# Side-chain swaps in an antibody Fv against an EsaC protein analog

The surface this antibody covers on the EsaC protein analog (Listeria type 3), from Bacillota, combines hydrophobic strand residues, partly polar loops and a helix near the chain's end. The structures are computational models, and every reported effect on binding is likewise computed, not measured in an experiment.

Target sequence: MSKLLPIGSVVQLKNGQVKIMIINRYPLYDNKGEIGYLDYSGCVYPFGMTDNQACFFNNEDIEKVWFEGYIDESEEEMQVTIEDELSQIPYPKYSLADL

Starting design: VH: QVQLPESGPRLVKPSETLSLTCSVSGESITAGPNYWTWIRQHPGKGLEWIGNIINFGSANYSPSLKTRLTISIDTSKNQFYLRLNSATAADTAVYYCARSKLTFYGGAIDHFVMGVWGQGTTVTVSS VL: DIVMTQSPLSLPVTPGEPASISCRSSQSLRRSLGVIFLDWYLQKPGQSPQLLIYLASNRFSGVPDRFSGSGSGTYFTLKISRVEAEDVGVYYCMQTLQYPYTFGQGTKVEIK

Backbone model:
Amino acid sequence: MSKLLPIGSVVQLKNGQVKIMIINRYPLYDNKGEIGYLDYSGCVYPFGMTDNQACFFNNEDIEKVWFEGYIDESEEEMQVTIEDELSQIPYPKYSLADL
Amino acid sequence: QVQLPESGPRLVKPSETLSLTCSVSGESITAGPNYWTWIRQHPGKGLEWIGNIINFGSANYSPSLKTRLTISIDTSKNQFYLRLNSATAADTAVYYCARSKLTFYGGAIDHFVMGVWGQGTTVTVSS
Amino acid sequence: DIVMTQSPLSLPVTPGEPASISCRSSQSLRRSLGVIFLDWYLQKPGQSPQLLIYLASNRFSGVPDRFSGSGSGTYFTLKISRVEAEDVGVYYCMQTLQYPYTFGQGTKVEIK
Repeated sequence: MSKLLPIGSVVQLKNGQVKIMIINRYPLYDNKGEIGYLDYSGCVYPFGMTDNQACFFNNEDIEKVWFEGYIDESEEEMQVTIEDELSQIPYPKYSLADL
Repeated sequence: QVQLPESGPRLVKPSETLSLTCSVSGESITAGPNYWTWIRQHPGKGLEWIGNIINFGSANYSPSLKTRLTISIDTSKNQFYLRLNSATAADTAVYYCARSKLTFYGGAIDHFVMGVWGQGTTVTVSS
Repeated sequence: DIVMTQSPLSLPVTPGEPASISCRSSQSLRRSLGVIFLDWYLQKPGQSPQLLIYLASNRFSGVPDRFSGSGSGTYFTLKISRVEAEDVGVYYCMQTLQYPYTFGQGTKVEIK
């Protein structure tokens, strides 16, 4: 149905000061001992992953897509795999308000 | 480990340009998303934010100084600079540089914290 | 510009007793998701400022747990549960919601 943005996409978050490059889809997040997931994790463009810090967010937190990442057959297959595995995730979906 | 020594002339004549250097040691100025910040403190007074700059981005300036102020980075020297044109006695202060380091709070809220400061350098503007 | 006003400006303290410093902003420092963009600094005599508290209530690395921060949209408090001699200096609040970032005028804490 709806696809997640591909990794390598660069976005602006609604309340963010920096550009974020997406590095994972459906990452797990440990919220003070309670595991859930979000749509994405990302790092700061153009610096990459620094200090092992990633930010976590959902589609609704994105204000603008600056660049959509590379899409080929392997990304198309990964989208199918991700959607299939999502139905099997034994954790709740978090919003930023939950954090 | 990260240190931010300030340097530059202690005495500046009125109408001349006040120029300061902050040398960054212990990390590369391009290593991460940091704002490189100038703060000053007038004699016997409190702290005043002057401006900042992020690598690969533009500078932000205090509106009261904006017409006279330039902040710049030289990545090859691992330094950032303050230039304040047309100095007056009102510019006499201790000048600090600081590193405002990115952190994410509550998942995605970016916040820059000034956790590392230089030792400060006193600049006097006088005839 | 957001004006930050501290109270008191001078705070004589007795070691071992609690201390409280307040800071008020001319407009709310609360953004969406409820985060408050207010930091606290201490400048000890003859030293550069050092960060104590960020985002109203989070202790910076290495800051003793006797320091705590709290607040609402326009009113903020820094508390020291038991003052020690090393806690003397000038305390500043600073807003980081919008440029230009602005400090309060400072609260000088000194031993009675």

Numbering runs sequentially along each chain. Antibody residues are marked heavy or light; unmarked residues belong to the target. Heavy CDR-H3 supplies most of the starting interface, including a salt bridge from heavy Lys101 to Asp51. Each trial is built on, and compared with, the best design so far.

## Heavy G106F/F112I

In CDR-H3, heavy Gly106 grazes Tyr29, Leu96 and Leu99, while heavy Phe112 rests on Gln17 and Val18. The variant ranks far worse. The new phenylalanine gains no firm packing, the isoleucine loses steady contact, and hydrogen bonds to Gln53 and Val18 disappear, suggesting a disturbed loop.

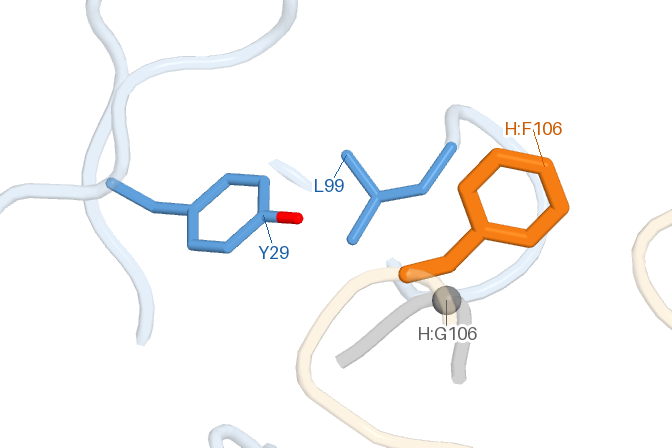
Heavy G106F near Tyr29 and Leu99, with the old side chain gray, the new one orange and target residues blue. Only one of the repeated predictions is pictured each time, with dashes for its possible hydrogen bonds; some don't hold up in repeat predictions, and the text doesn't count them.

## Heavy G106V/A108I

Heavy Gly106 changes along with heavy Ala108, which lies against Leu96. This pair is expected to reduce affinity sharply. Heavy Ile108 still meets Leu96 and heavy Val106 only brushes Tyr29, while heavy Phe104 loses its backbone bond to Gln53. Two β-branched residues may strain the loop.

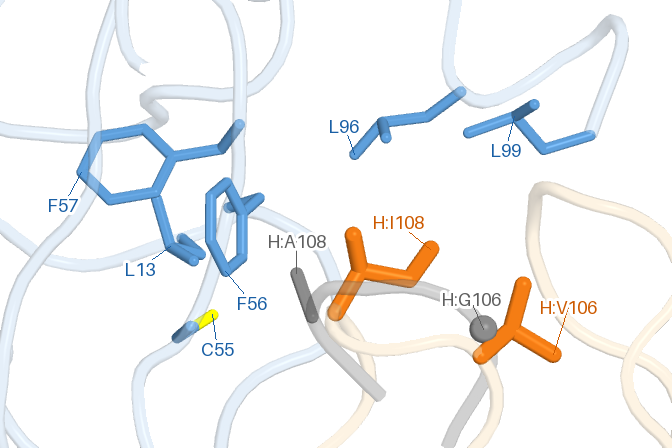
Heavy G106V/A108I with Leu13, Cys55, Phe56, Phe57, Leu96 and Leu99.

## Heavy N55W/G106D

Heavy Asn55, in CDR-H2, skims Phe47, and heavy Gly106 sits loosely by Leu99. The design ranks much worse and has no reliable pose. Tryptophan's bulk or aspartate's charge could be responsible, but no contacts are available to decide.

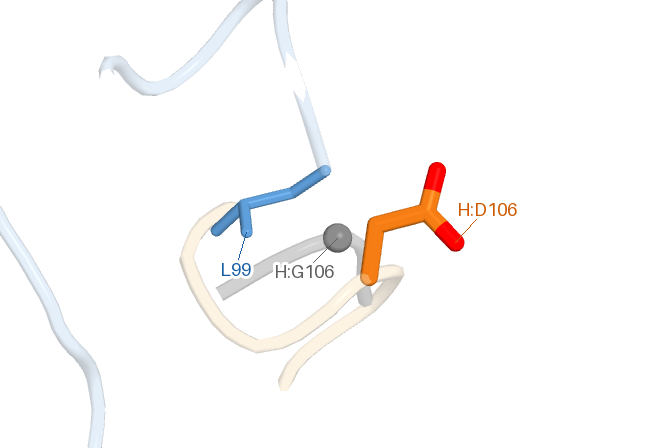
Heavy G106D beside Leu99.

## Heavy T103I

Heavy Thr103 makes only glancing contact with Gln53. Isoleucine here is expected to enhance affinity, and it is carried forward. Its contact is just as faint, so the interface does not explain the gain.

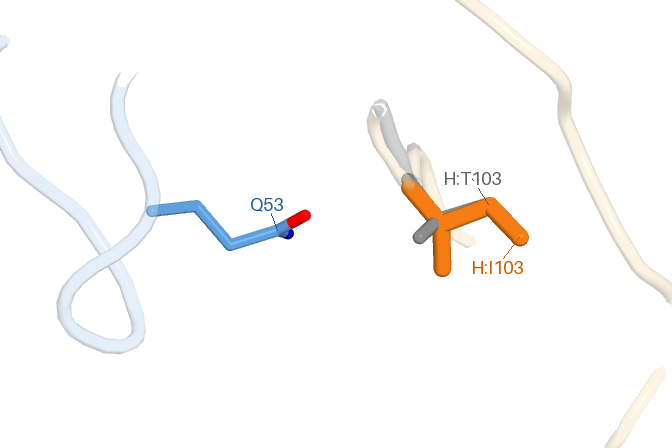
Heavy T103I beside Gln53.

## Heavy F56V and light L33Y

Heavy Phe56 covers Pro46 and Phe47; light Leu33, in CDR-L1, covers the helical Leu96 and Ala97. The ranking is essentially unchanged, and neither swap is kept. Both replacements preserve the packing, and the tyrosine adds a hydrogen bond to Asp61. These sites may be tolerant, or the effects may cancel.

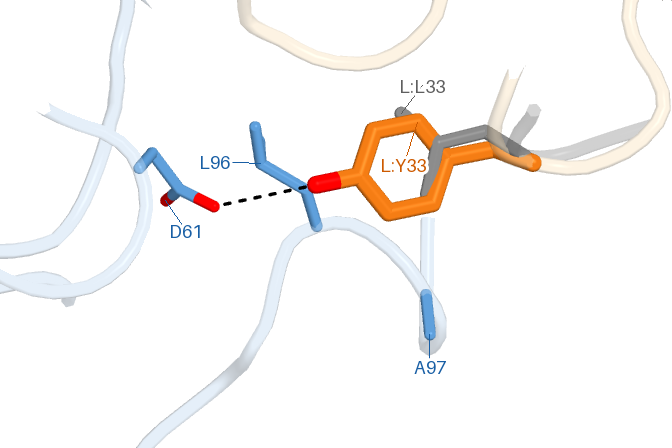
Light L33Y with Asp61, Leu96 and Ala97.

## Heavy P33K/I103V

Heavy Pro33, in CDR-H1, nestles against Val44 and Phe47, whereas heavy Ile103 hardly reaches Gln53. The result ranks far worse, with no dependable pose. Placing a charge on that hydrophobic patch is the likelier cause, though the valine is not tested alone.

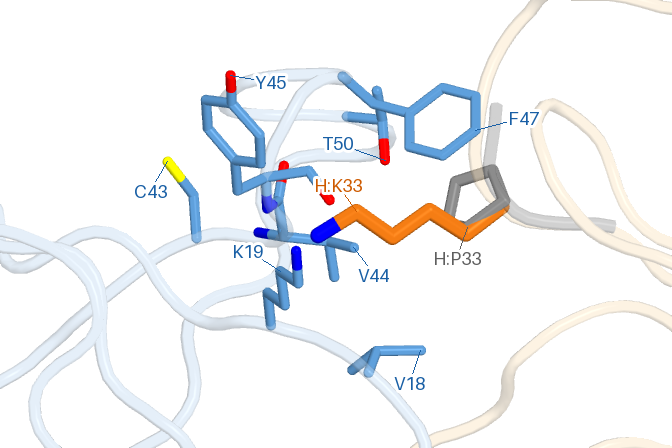
Heavy P33K, laid onto the earlier design's pose, near Val18, Val44, Phe47 and Thr50.

## Heavy Y35R/G106K

Heavy Tyr35, in CDR-H1, has no stable target contact, and heavy Gly106 has only marginal ones. Together the swaps are expected to enhance affinity, giving a new best design so far. Heavy Arg35 hydrogen-bonds to Gln17 and heavy Lys106 packs against Leu99, although heavy Phe56 leaves Pro46. Leu99 ends the modelled chain, so its terminal carboxylate may favor a positive neighbor.

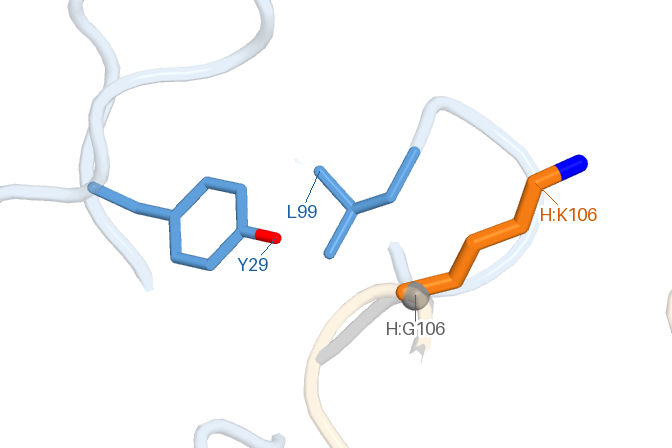
Heavy G106K with Tyr29 and Leu99.

## Heavy A31D/L102Y

Heavy Ala31 brushes Phe47 and Thr50. Heavy Leu102 touches Val18 and bonds to Gln53 through its backbone. A large reduction in affinity is expected. The aspartate only grazes Thr50; the tyrosine adds Val44, but heavy Asp110 loses backbone-mediated bonds to Gln17 and Val18. The ring may displace that part of the loop.

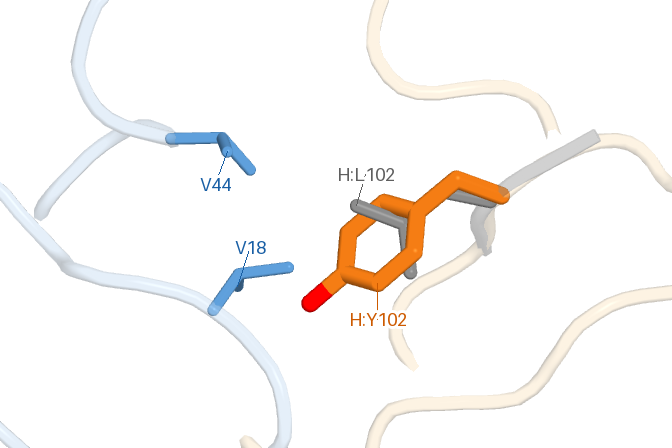
Heavy L102Y with Val18 and Val44.

## Heavy K106R/F112Y

Heavy Lys106 lies on Leu99, and heavy Phe112 on Gln17. The variant ranks about level and is set aside. Both contacts survive, and the arginine adds a hydrogen bond to the Leu99 backbone. Lost bonds from heavy Arg35 and heavy Asp110 to the Gln17–Val18 stretch may offset it.

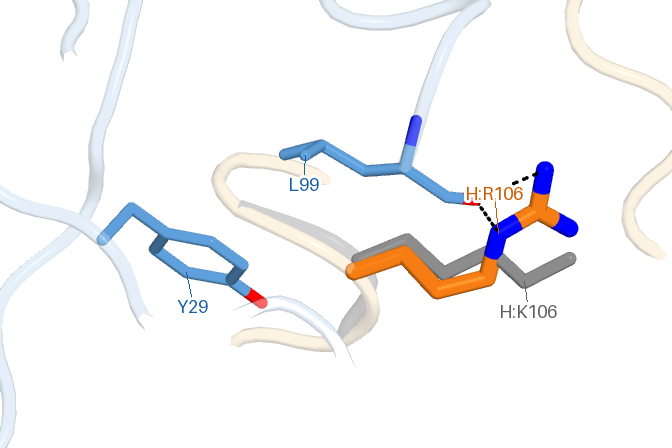
Heavy K106R with Tyr29 and Leu99.

## Heavy L102F/F112Y

Heavy Leu102 and heavy Phe112 sit on neighboring residues, Val18 and Gln17. Swapping both ranks far worse. Heavy Phe102 reaches Val44, but the tyrosine barely meets the target, heavy Lys106 leaves Leu99, and bonds to Gln17 are lost. Since the same tyrosine was tolerated in the previous pairing, suspicion falls on a ring at heavy 102.

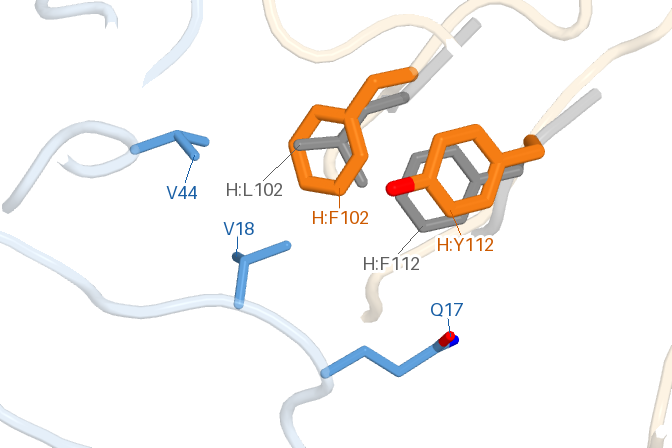
Heavy L102F/F112Y with Gln17, Val18 and Val44.

## Heavy G107D/D110N

Heavy Gly107 forms a backbone-to-backbone bond with target Phe56. Heavy Asp110 packs on Gly16 and Gln17 and hydrogen-bonds to Gln17 and Val18. The pair is expected to reduce affinity greatly. The new aspartate keeps the backbone bond and gains Tyr29, while the asparagine still bonds to Gln17 and Val18. However, heavy Leu102 loses its Gln53 bond and heavy Phe104 leaves Ile20. Replacing glycine may shift the loop's core.

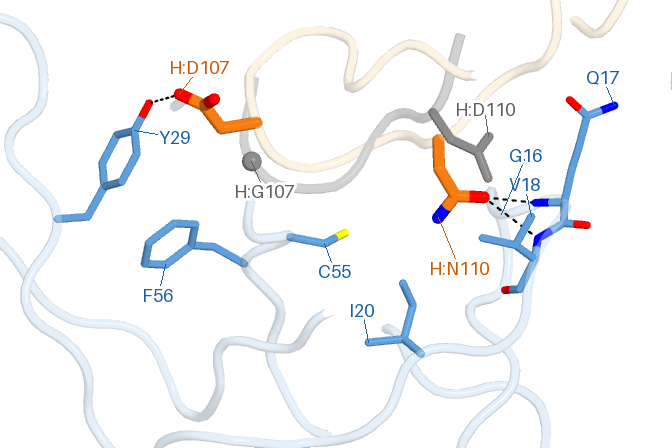
Heavy G107D/D110N with Gly16, Gln17, Val18, Ile20, Tyr29 and target Phe56.

## Heavy N55L/D110Q

Heavy Asn55 scarcely reaches Phe47, while heavy Asp110 holds the Gly16–Val18 loop. This design ranks better, and both swaps are carried forward. Heavy Leu55 packs on Phe47, heavy Phe56 regains Pro46, and heavy Gln110 keeps the bonds to the Gln17 and Val18 backbone without a charge. Fuller hydrophobic coverage plausibly helps, but neither swap is isolated.

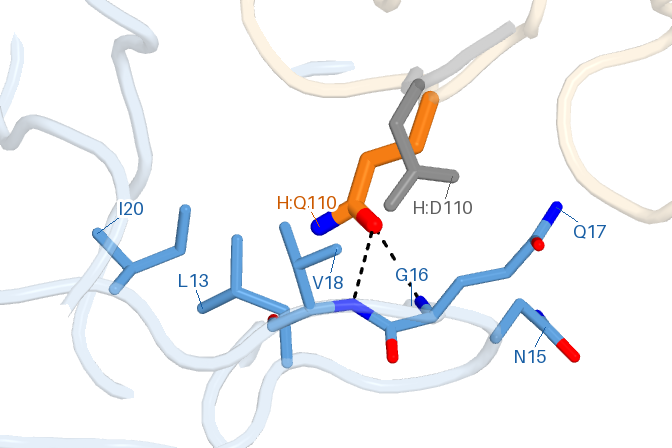
Heavy D110Q with Asn15, Gly16, Gln17 and Val18.

## Heavy F104R/G107V

Heavy Phe104 packs among Ile20, Val44, Gln53, Ala54 and Cys55, and heavy Gly107 pairs with the backbone of target Phe56. The variant ranks far worse and cannot be placed with confidence. Arginine probably suits the largely nonpolar pocket poorly, and valine may hinder the backbone pairing.

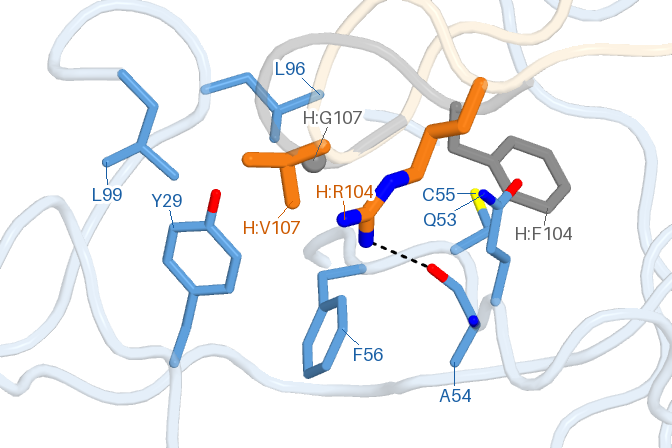
Heavy F104R/G107V with Gln53, Ala54, Cys55 and target Phe56.

## Heavy F104Y

This swap adds a hydroxyl to heavy Phe104, whose ring reaches Ile20 and Val44. It is expected to reduce affinity. Tyrosine retains Gln53, Ala54 and Cys55 but loses both aliphatic contacts and the backbone bond to Gln53. The pocket appears to have little room for a polar tip.

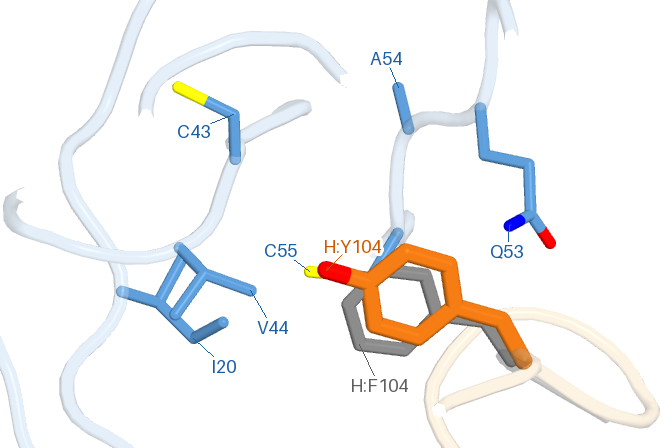
Heavy F104Y with Ile20, Val44, Gln53, Ala54 and Cys55.

## Heavy R35S

Heavy Arg35 donates a hydrogen bond to Gln17. With serine the design ranks much the same, so arginine stays. Serine makes no steady contact, but heavy Ile54 and light Tyr99 engage Gln17, while light Ser32 loses its bond to Asn15. The arginine seems dispensable, which points indirectly to heavy Lys106 as the source of their joint gain.

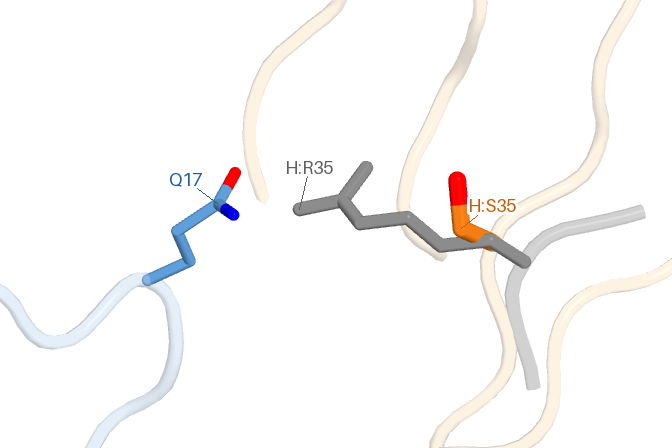
Heavy R35S beside Gln17.

## Heavy K106Y/F112H

Heavy Lys106 contacts Leu99, and heavy Phe112 contacts Gln17. These swaps are expected to reduce affinity substantially. Tyrosine still packs on Leu99, but histidine only skims Gln17. The missing positive charge, the weaker packing or both could account for the drop.

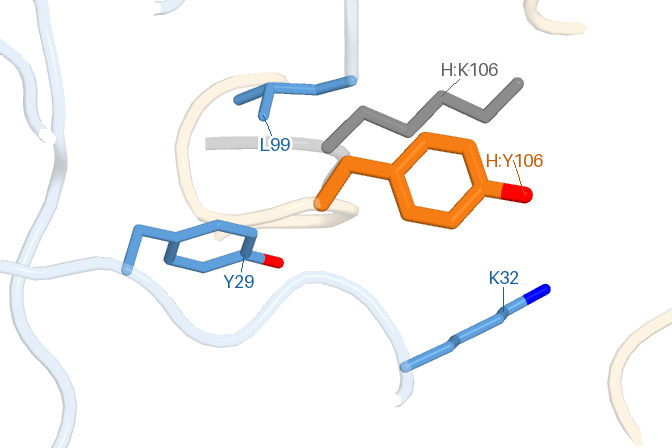
Heavy K106Y with Tyr29, Lys32 and Leu99.

## Light Y99V

Light Tyr99, in CDR-L3, just brushes Gln17. Valine is expected to leave affinity about unchanged and is not adopted. It has no lasting contact, suggesting that this position contributes little.

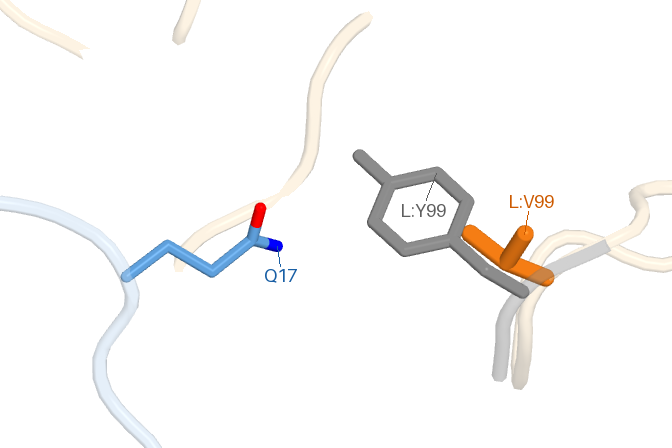
Light Y99V beside Gln17.

## The resulting design

The overall best carries heavy Y35R/N55L/T103I/G106K/D110Q and the original light chain. It ranks far better than the start, with a confidently predicted interface.

Final design: VH: QVQLPESGPRLVKPSETLSLTCSVSGESITAGPNRWTWIRQHPGKGLEWIGNIILFGSANYSPSLKTRLTISIDTSKNQFYLRLNSATAADTAVYYCARSKLIFYKGAIQHFVMGVWGQGTTVTVSS VL: DIVMTQSPLSLPVTPGEPASISCRSSQSLRRSLGVIFLDWYLQKPGQSPQLLIYLASNRFSGVPDRFSGSGSGTYFTLKISRVEAEDVGVYYCMQTLQYPYTFGQGTKVEIK

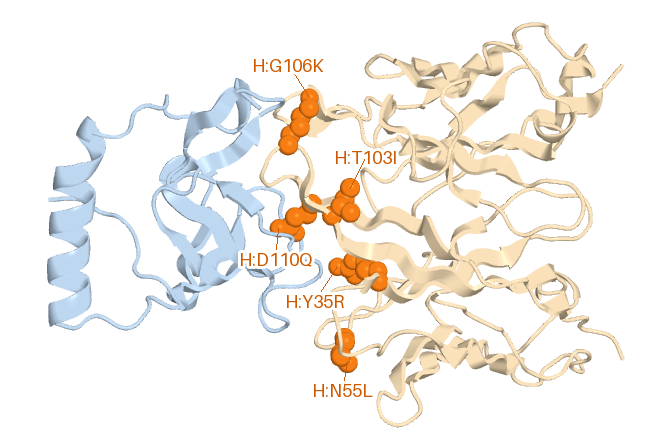
The whole final complex, with the target pale blue, the antibody pale orange and side chains that differ from the start as orange spheres.

## What this target wants

At the center, the predictions favor phenylalanine at heavy 104, filling the pocket by Ile20 and Val44; even tyrosine ranks worse. They favor isoleucine over threonine at heavy 103, for reasons the contacts leave open. Around Phe47 they favor nonpolar residues: heavy Pro33, heavy Leu55 and heavy Phe56.

Toward the target's end, a long, positive side chain at heavy 106 fares best, with heavy Ala108 and light Leu33 covering the helix. Heavy 110 appears to need hydrogen bonding to the Gln17 and Val18 backbone rather than a negative charge, with phenylalanine or perhaps tyrosine at heavy 112. The salt bridge from heavy Lys101 to Asp51 persists but is untested. Heavy 35 and light 99 look tolerant.

The predictions argue against rings at heavy 102, lysine at heavy 33, extra bulk at heavy 108 and replacing heavy Gly107, though this evidence comes entirely from paired swaps. Above all, they favor preserving CDR-H3's existing fit, since added contacts repeatedly fail to compensate when its backbone hydrogen bonds are lost.